Q: The target is a bacterial deazaflavin-dependent oxidoreductase of the nitroreductase family.

Target sequence: MIDLQAMNERVIAEFRANGRHGDGLPTLLLTTTGARTGRRHVTPMLFLADDDRYIVFAANGGAPGHPDWYRNLVSEPSVDVEADGEAFAAHAIEVTGAARDRLFAKQAKAFPRLAEHQSKTTRPFPVIALSRV

Starting minibinder, 79 residues: LLELIKYLRKKRIKKPAKDLMKILREMAKKYEDGEVSSEEIQEFLSEMLDYLEEVFPGDPRVNGVRRAVLRTWLKFQTL

Structure prediction before any mutation:
């Protein structure tokens, strides 16, 4: 029996104990406001650095539905980020068009499974830029 | 996958850092190659973490393995 939340909580705890740094992977914690509940939700994820921005990909491990953190930031784009030893407020903007495709291809070059999952999924995976406020 | 977890629980591992890392890397490769489903690798990673906490509680020899399990989880959950 798998407790996905318990695994994520362990990842969060390890990240914070490591001074808000990932361990071998570019990792951030994203805090969003629940669209239905108003509650704060912390989600660990990989990111791609692009200039001053943190780019995250709503692939949801290849699942057919959007992850809750994406739905939450569409509802409330003011978010909090823990990354690179810091905690800061950020604004989330979905990247579209050619810019989206360039960022997706860059991440897929580093992680080919991203493209494999996209090929098996009818929803286009959203690409989100997180900018410091 | 369940049989691998049963094997680990029966086997007394003398060199846990090396032996457990090898097992983790082999299972991660099977997932990358499509031989193991997303549900199976998630179950494996969760059970391996439970195994580490039960069999090697507070043992610094497995800290690297524990971190690798969590890193693998994050990678497979995000991508």
């Amino acid at each position: 029996m798998i407790d996905l939340q318990a695994m994520n909580e362990r990842v969060i705890a390890e990240f914070r104990a490591n001074g808000r740094h990932g361990d071998g992977l570019p990792t951030l914690l994203l805090t969003t406001t629940g669209a239905r509940t108003g509650r704060r939700h912390v989600t660990p994820m990989l990111f791609l650095a692009d200039d001053d921005r943190y780019i995250v990909f709503a692939a949801n491990g290849g699942a057919p539905g959007h992850p809750d953190w994406y739905r939450n930031l569409v509802s409330e784009p003011s978010v909090d980020v823990e990354a690179d030893g810091e905690a800061f407020a950020a604004h989330a903007i979905e990247v579209t068009g050619a810019a989206r495709d360039r960022l997706f291809a860059k991440q897929a070059k580093a992680f080919p499974r991203l493209a494999e999952h996209q090929s098996k999924t009818t929803r286009p995976f959203p690409v989100i830029a997180l900018s410091r406020v | 996958l369940l049989e691998l977890i049963k094997y680990l629980r029966k086997k007394r591992i003398k060199k846990p850092a090396k032996d457990l890392m090898k097992i983790l890397r082999e299972m991660a490769k099977k997932y990358e190659d499509g031989e193991v489903s997303s549900e199976e690798i998630q179950e494996f990673l969760s059970e391996m973490l439970d195994y580490l906490e039960e069999v090697f509680p507070g043992d610094p020899r497995v800290n690297g393995v524990r971190r690798a399990v969590l890193r693998t989880w994050l990678k497979f959950q995000t991508l």

Where on the target does the binder sit?

A: It covers the target's N-terminal helix, including M7, R10 and E14, and a largely nonpolar strand surface formed by T27, P44, M45 and L46. Loops carrying D23, G61 and F111, and a helix carrying R113 and H117, complete the site. The binder's helices 3 and 4 make most of the contacts. All structures and binding outcomes here are computed, and none is measured.

Q: What does E43A do in the binder's helix 3?

A: Computed binding stays about the same. Alanine rests against target I2 just as glutamate does, so the charge seems unnecessary. The starting sequence remains the working design, the one each mutant is built on and compared with.

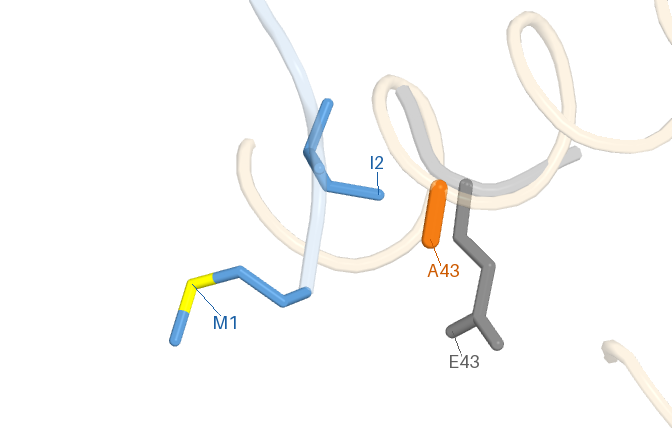
E43A beside target M1 and I2, with the old side chain gray, the new one orange and target residues blue. Each close-up shows one of several predicted models, with close polar atoms joined by dashes; the description keeps to bonds found in a majority of the models.

Q: How about K75Y, in helix 4?

A: It ranks about level and is not kept. Lysine lies against target F111, and tyrosine touches both F111 and R113. Meanwhile, binder E32 loses its backbone hydrogen bond to R113, which may offset the added contact.

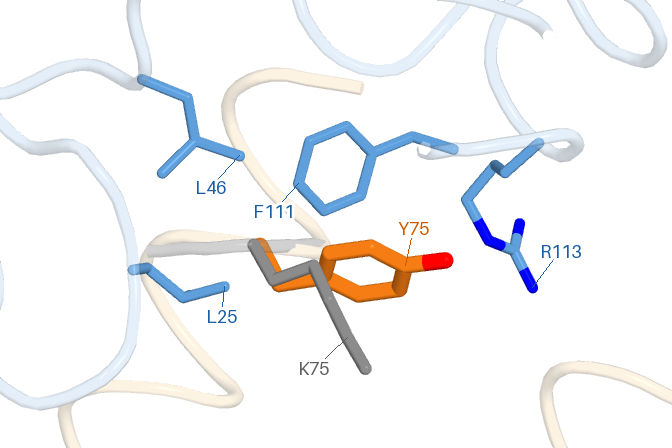
K75Y with target L25, L46, F111 and R113.

Q: And E39M, in helix 3?

A: Predicted binding hardly moves, so E39 stays. Either side chain only grazes target I2, probably too lightly for a nonpolar replacement to pay off. Binder T78 shifts from target L46 to M45.

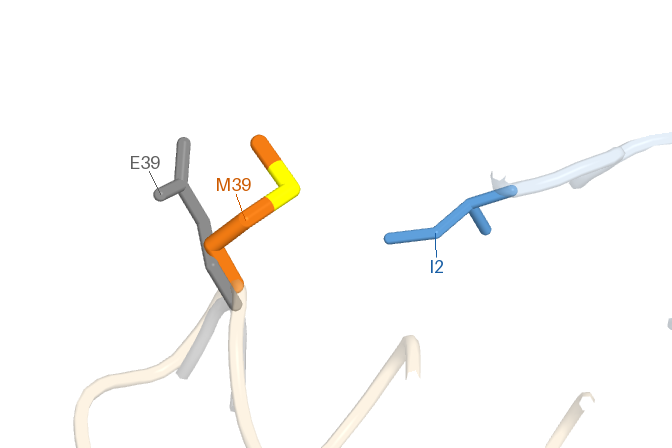
E39M near target I2.

Q: What happens with Y31D, in helix 2?

A: The ranking is essentially unchanged. Tyrosine leans on target R113 and makes a backbone hydrogen bond to it, whereas aspartate forms a salt bridge with it. Charge pairing may substitute for ring packing, even though binder E32 loses its own hydrogen bond to R113. Y31 is retained.

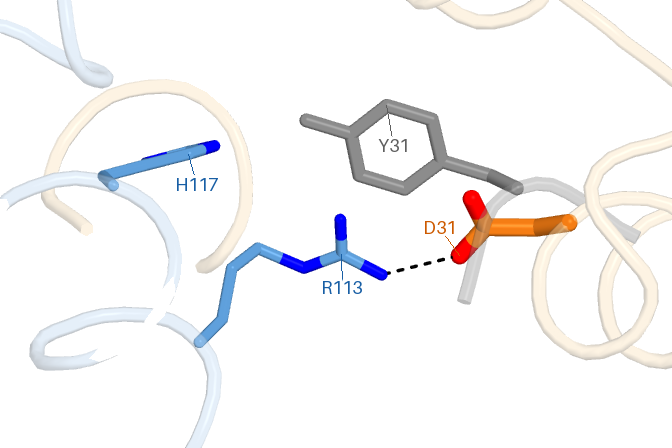
Y31D with target R113 and H117.

Q: What about S38R, in helix 3?

A: This mutant is predicted to bind more tightly and becomes the working design. Serine has no consistent contact with the target, while arginine reaches G61 in a target loop. Glycine leaves the backbone accessible, which plausibly suits a long polar side chain. Binder T78 also picks up target M45, but that happens in neutral mutants too.

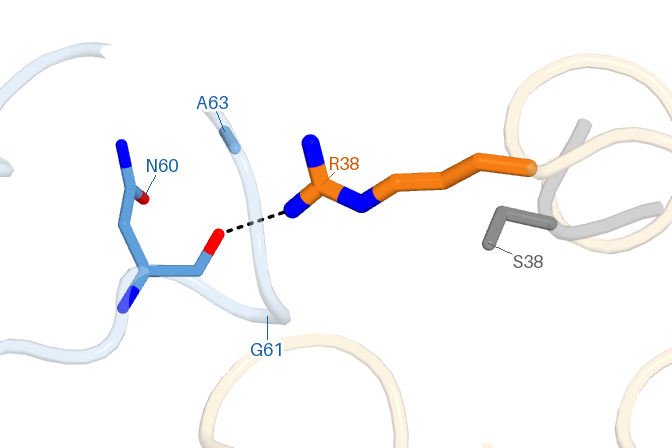
S38R with target N60, G61 and A63.

Q: How does L74Y fare, in helix 4?

A: Computed binding goes down sharply, and leucine stays. It nestles among target T27, P44, M45 and L46. Tyrosine gives up P44 and M45, reaches V11 and L25, and hydrogen-bonds to T27 and the backbone of G22. The larger ring probably cannot fit where leucine does, and its new contacts do not appear to compensate.

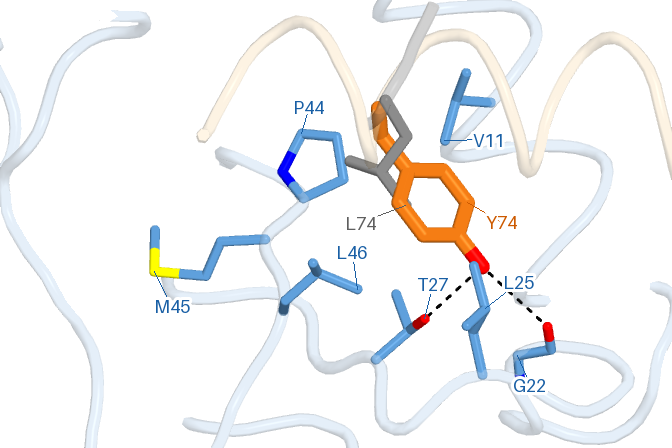
L74Y among target V11, G22, L25, T27, P44, M45 and L46.

Q: What does L79I do at the binder's C-terminus?

A: It makes little difference to the ranking and is set aside. Both residues touch target L46 and F111 and make a backbone hydrogen bond to H117. Isoleucine also meets target R113 and L114, with no evident benefit.

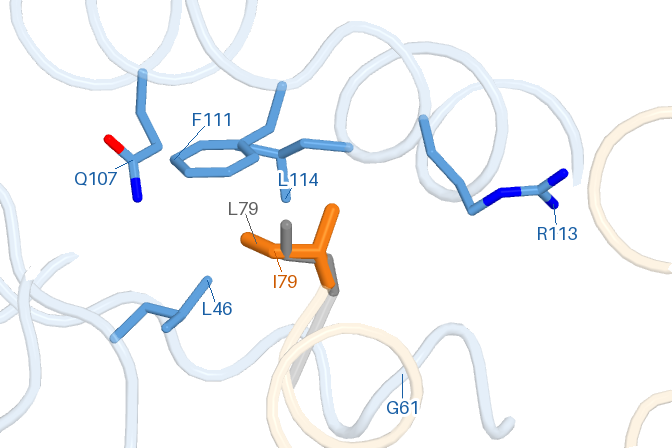
L79I with nearby target residues, including L46, F111, R113 and L114.

Q: And E32D, in helix 2?

A: Computed binding holds steady, so E32 remains. In the working design, glutamate only brushes target R113. Aspartate makes both a salt bridge and a backbone hydrogen bond with it, and binder L79 gains contact with target L114. The contacts do not explain why this brings no gain.

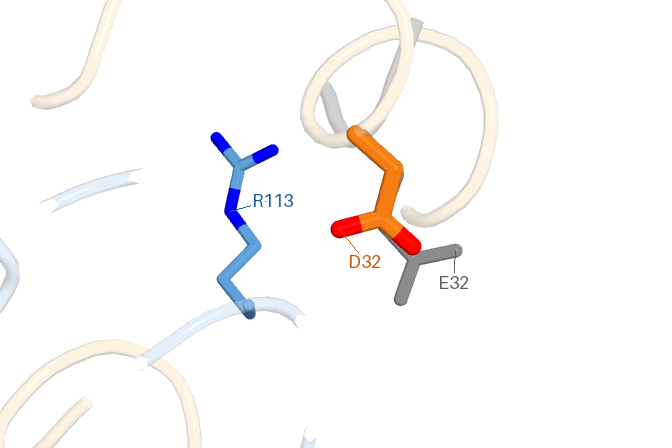
E32D beside target R113.

Q: What is the prediction for L74E?

A: It ranks far worse and is dropped. Leucine fits against the target's strands, but the glutamate mutant cannot be placed with confidence, so its contacts are unknown. A likely cause is the cost of burying a charge against a mostly nonpolar surface.

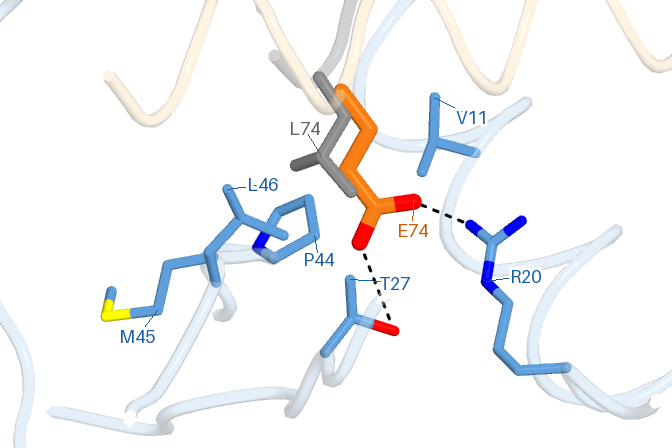
L74E with target V11, R20, T27, P44, M45 and L46.

Q: How about F76V, in helix 4?

A: Computed binding goes up, making S38R+F76V the working design. Both side chains only skim target G61, so direct contact does not explain the gain. Elsewhere, binder E32 gains a salt bridge to target R113, and binder K75 meets target L25. Binder R71 now lies against target D23, but loses its hydrogen bond to that backbone and its contact with G24. The smaller residue may let the binder settle differently.

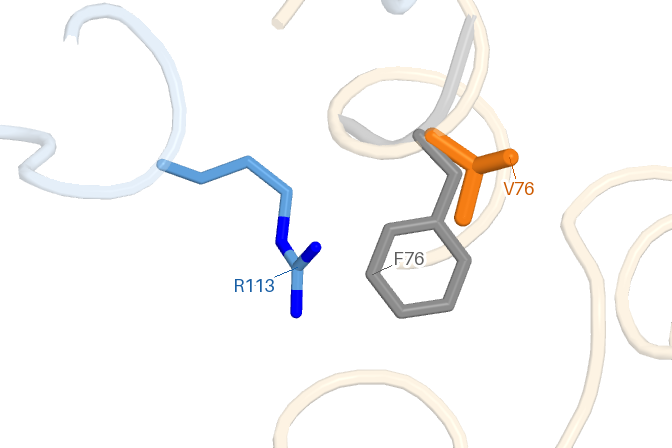
F76V with target R113.

Q: What does S46T do, in helix 3?

A: There is no real change in rank, and serine is kept. It touches target I2 and M7, while threonine touches only M7. Binder W73 also loses I2, suggesting that these contacts with the target's tip count for little.

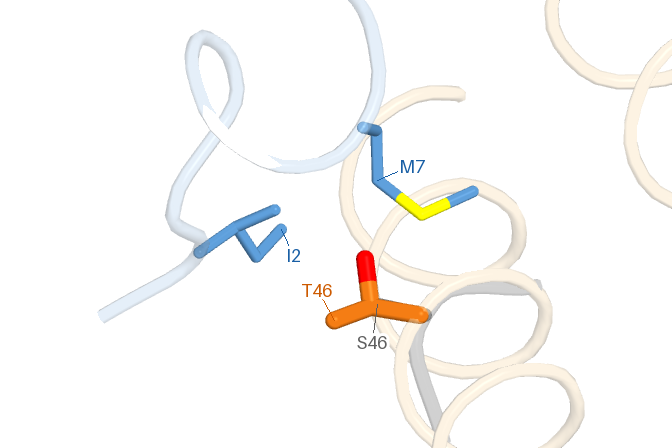
S46T beside target I2 and M7.

Q: And L49F, further along that helix?

A: The mutant is predicted to bind about as tightly. Phenylalanine lies against target M7 and R10 just as leucine does. There seems to be room for a ring but no reward for it, so L49 stays.

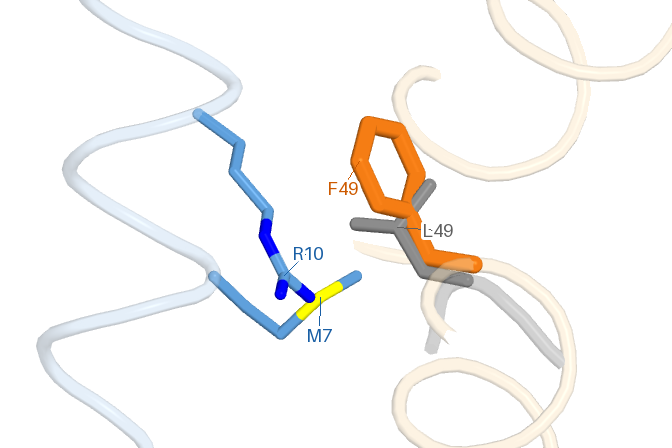
L49F with target M7 and R10.

Q: What happens with Y31G?

A: It is predicted to bind more weakly and is not adopted. Glycine keeps the backbone hydrogen bond to target R113 but has no side chain to lay against it. Binder E32 also loses its salt bridge to R113, and binder R38 and R67 stop packing against target G61 and E14, respectively. Since aspartate is tolerated in the starting design, the trouble may be the lack of any side-chain interaction, or glycine loosening helix 2.

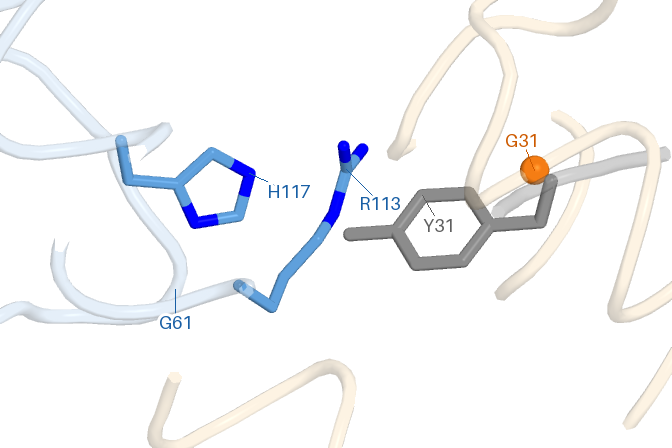
Y31G with target G61, R113 and H117.

Q: How does R38A compare?

A: It ranks worse, so arginine stays. Arginine rests on target G61 and hydrogen-bonds to the backbone of N60 and G61, while alanine makes no lasting contact. Like the original serine, it is presumably too short to reach the loop.

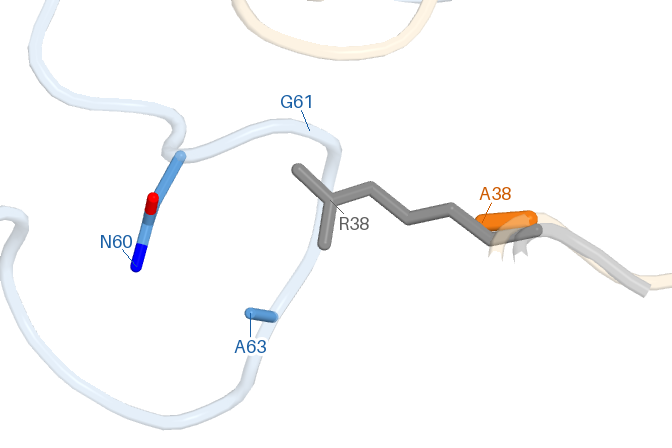
R38A with target N60, G61 and A63.

Q: And R38K?

A: Computed binding is much the same. Lysine keeps the packing against target G61 and the hydrogen bond to the N60 backbone, losing the one to G61. A long, positive hydrogen-bond donor appears to be enough. The working design keeps R38.

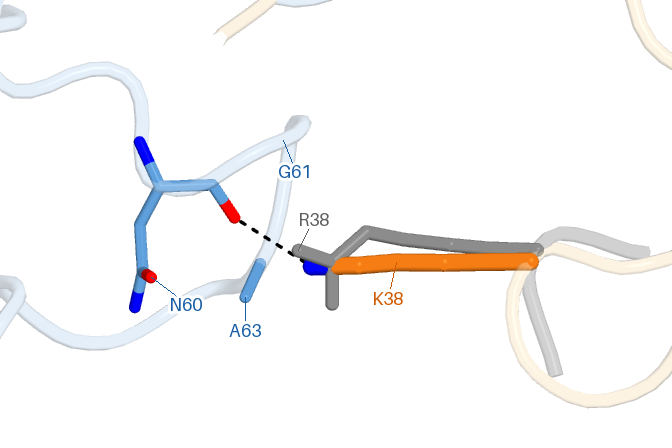
R38K beside target N60, G61 and A63.

Q: What about V76A?

A: Computed binding goes down, and valine is retained. Alanine, like valine, scarcely meets target G61. Elsewhere, binder R38 loses its hydrogen bond to target N60 and binder Q42 loses target I2, although binder Q77 gains a hydrogen bond to target N8. With valine ahead of both phenylalanine and alanine, an intermediate size may best support the binder's own packing.

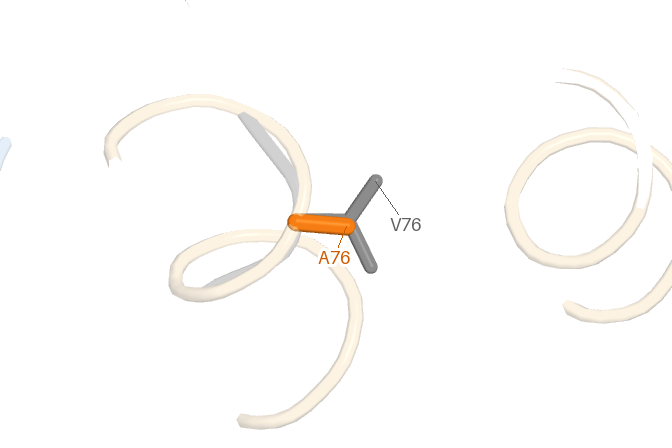
V76A, with no target residue close enough to be drawn.

Q: What does I41L do, in helix 3?

A: It ranks on a par with the working design and is not carried forward. Neither residue has a steady contact with the target, and the swap preserves size and nonpolar character. Target R113 gains contact with binder L79 and loses a hydrogen bond with binder E32, to no apparent net effect.

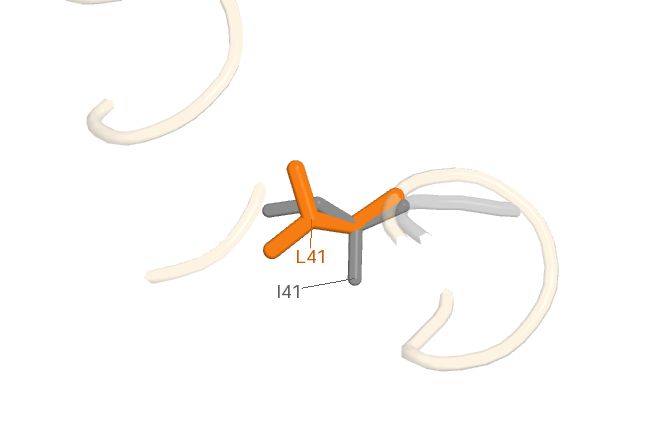
I41L, with no target residue near enough to be shown.

Q: Which design ranks best overall?

A: S38R+F76V, which ranks far better than the start and has a confidently predicted interface.

Its sequence: LLELIKYLRKKRIKKPAKDLMKILREMAKKYEDGEVSREEIQEFLSEMLDYLEEVFPGDPRVNGVRRAVLRTWLKVQTL

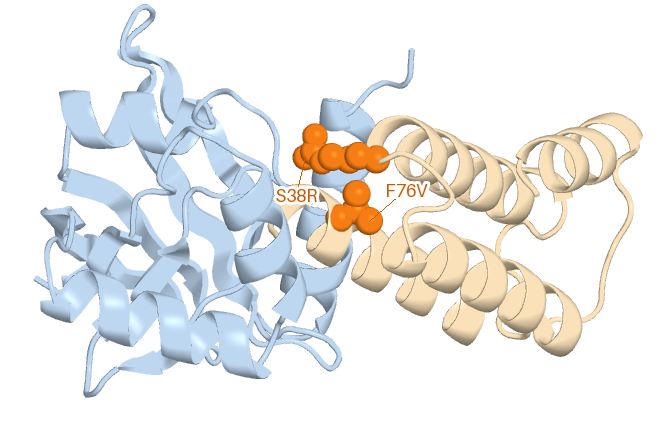
The whole final complex, with the target pale blue, the binder pale orange and the side chains changed by S38R+F76V as orange spheres.

Q: What does this target want from a binder?

A: The predictions favor a nonpolar face on helix 4, with leucine at position 74 against target T27, P44, M45 and L46. Around it, binder L70 and W73 cover the target's N-terminal helix, and leucine or isoleucine at 79 meets target L46 and F111. Salt bridges flank this face: binder D50 and E53 pair with target R10, binder R66 with target E14, and binder R67 and R71 with target D23. No mutant tests those charged positions, L70 or W73, so their importance is inferred from the modelled contacts.

At binder position 38, the predictions favor arginine or lysine, long enough to reach the target backbone at N60 and G61. Position 31 does best with a side chain that engages target R113, by packing or by charge, and position 76 with a medium-sized valine, probably for indirect reasons. Binder positions 32, 39, 41, 43, 46, 49 and 75 each tolerate the one replacement tried.

The changes to avoid most are a bulky tyrosine or a charged glutamate at 74. The predictions also disfavor short side chains at 38, glycine at 31, and phenylalanine or alanine at 76.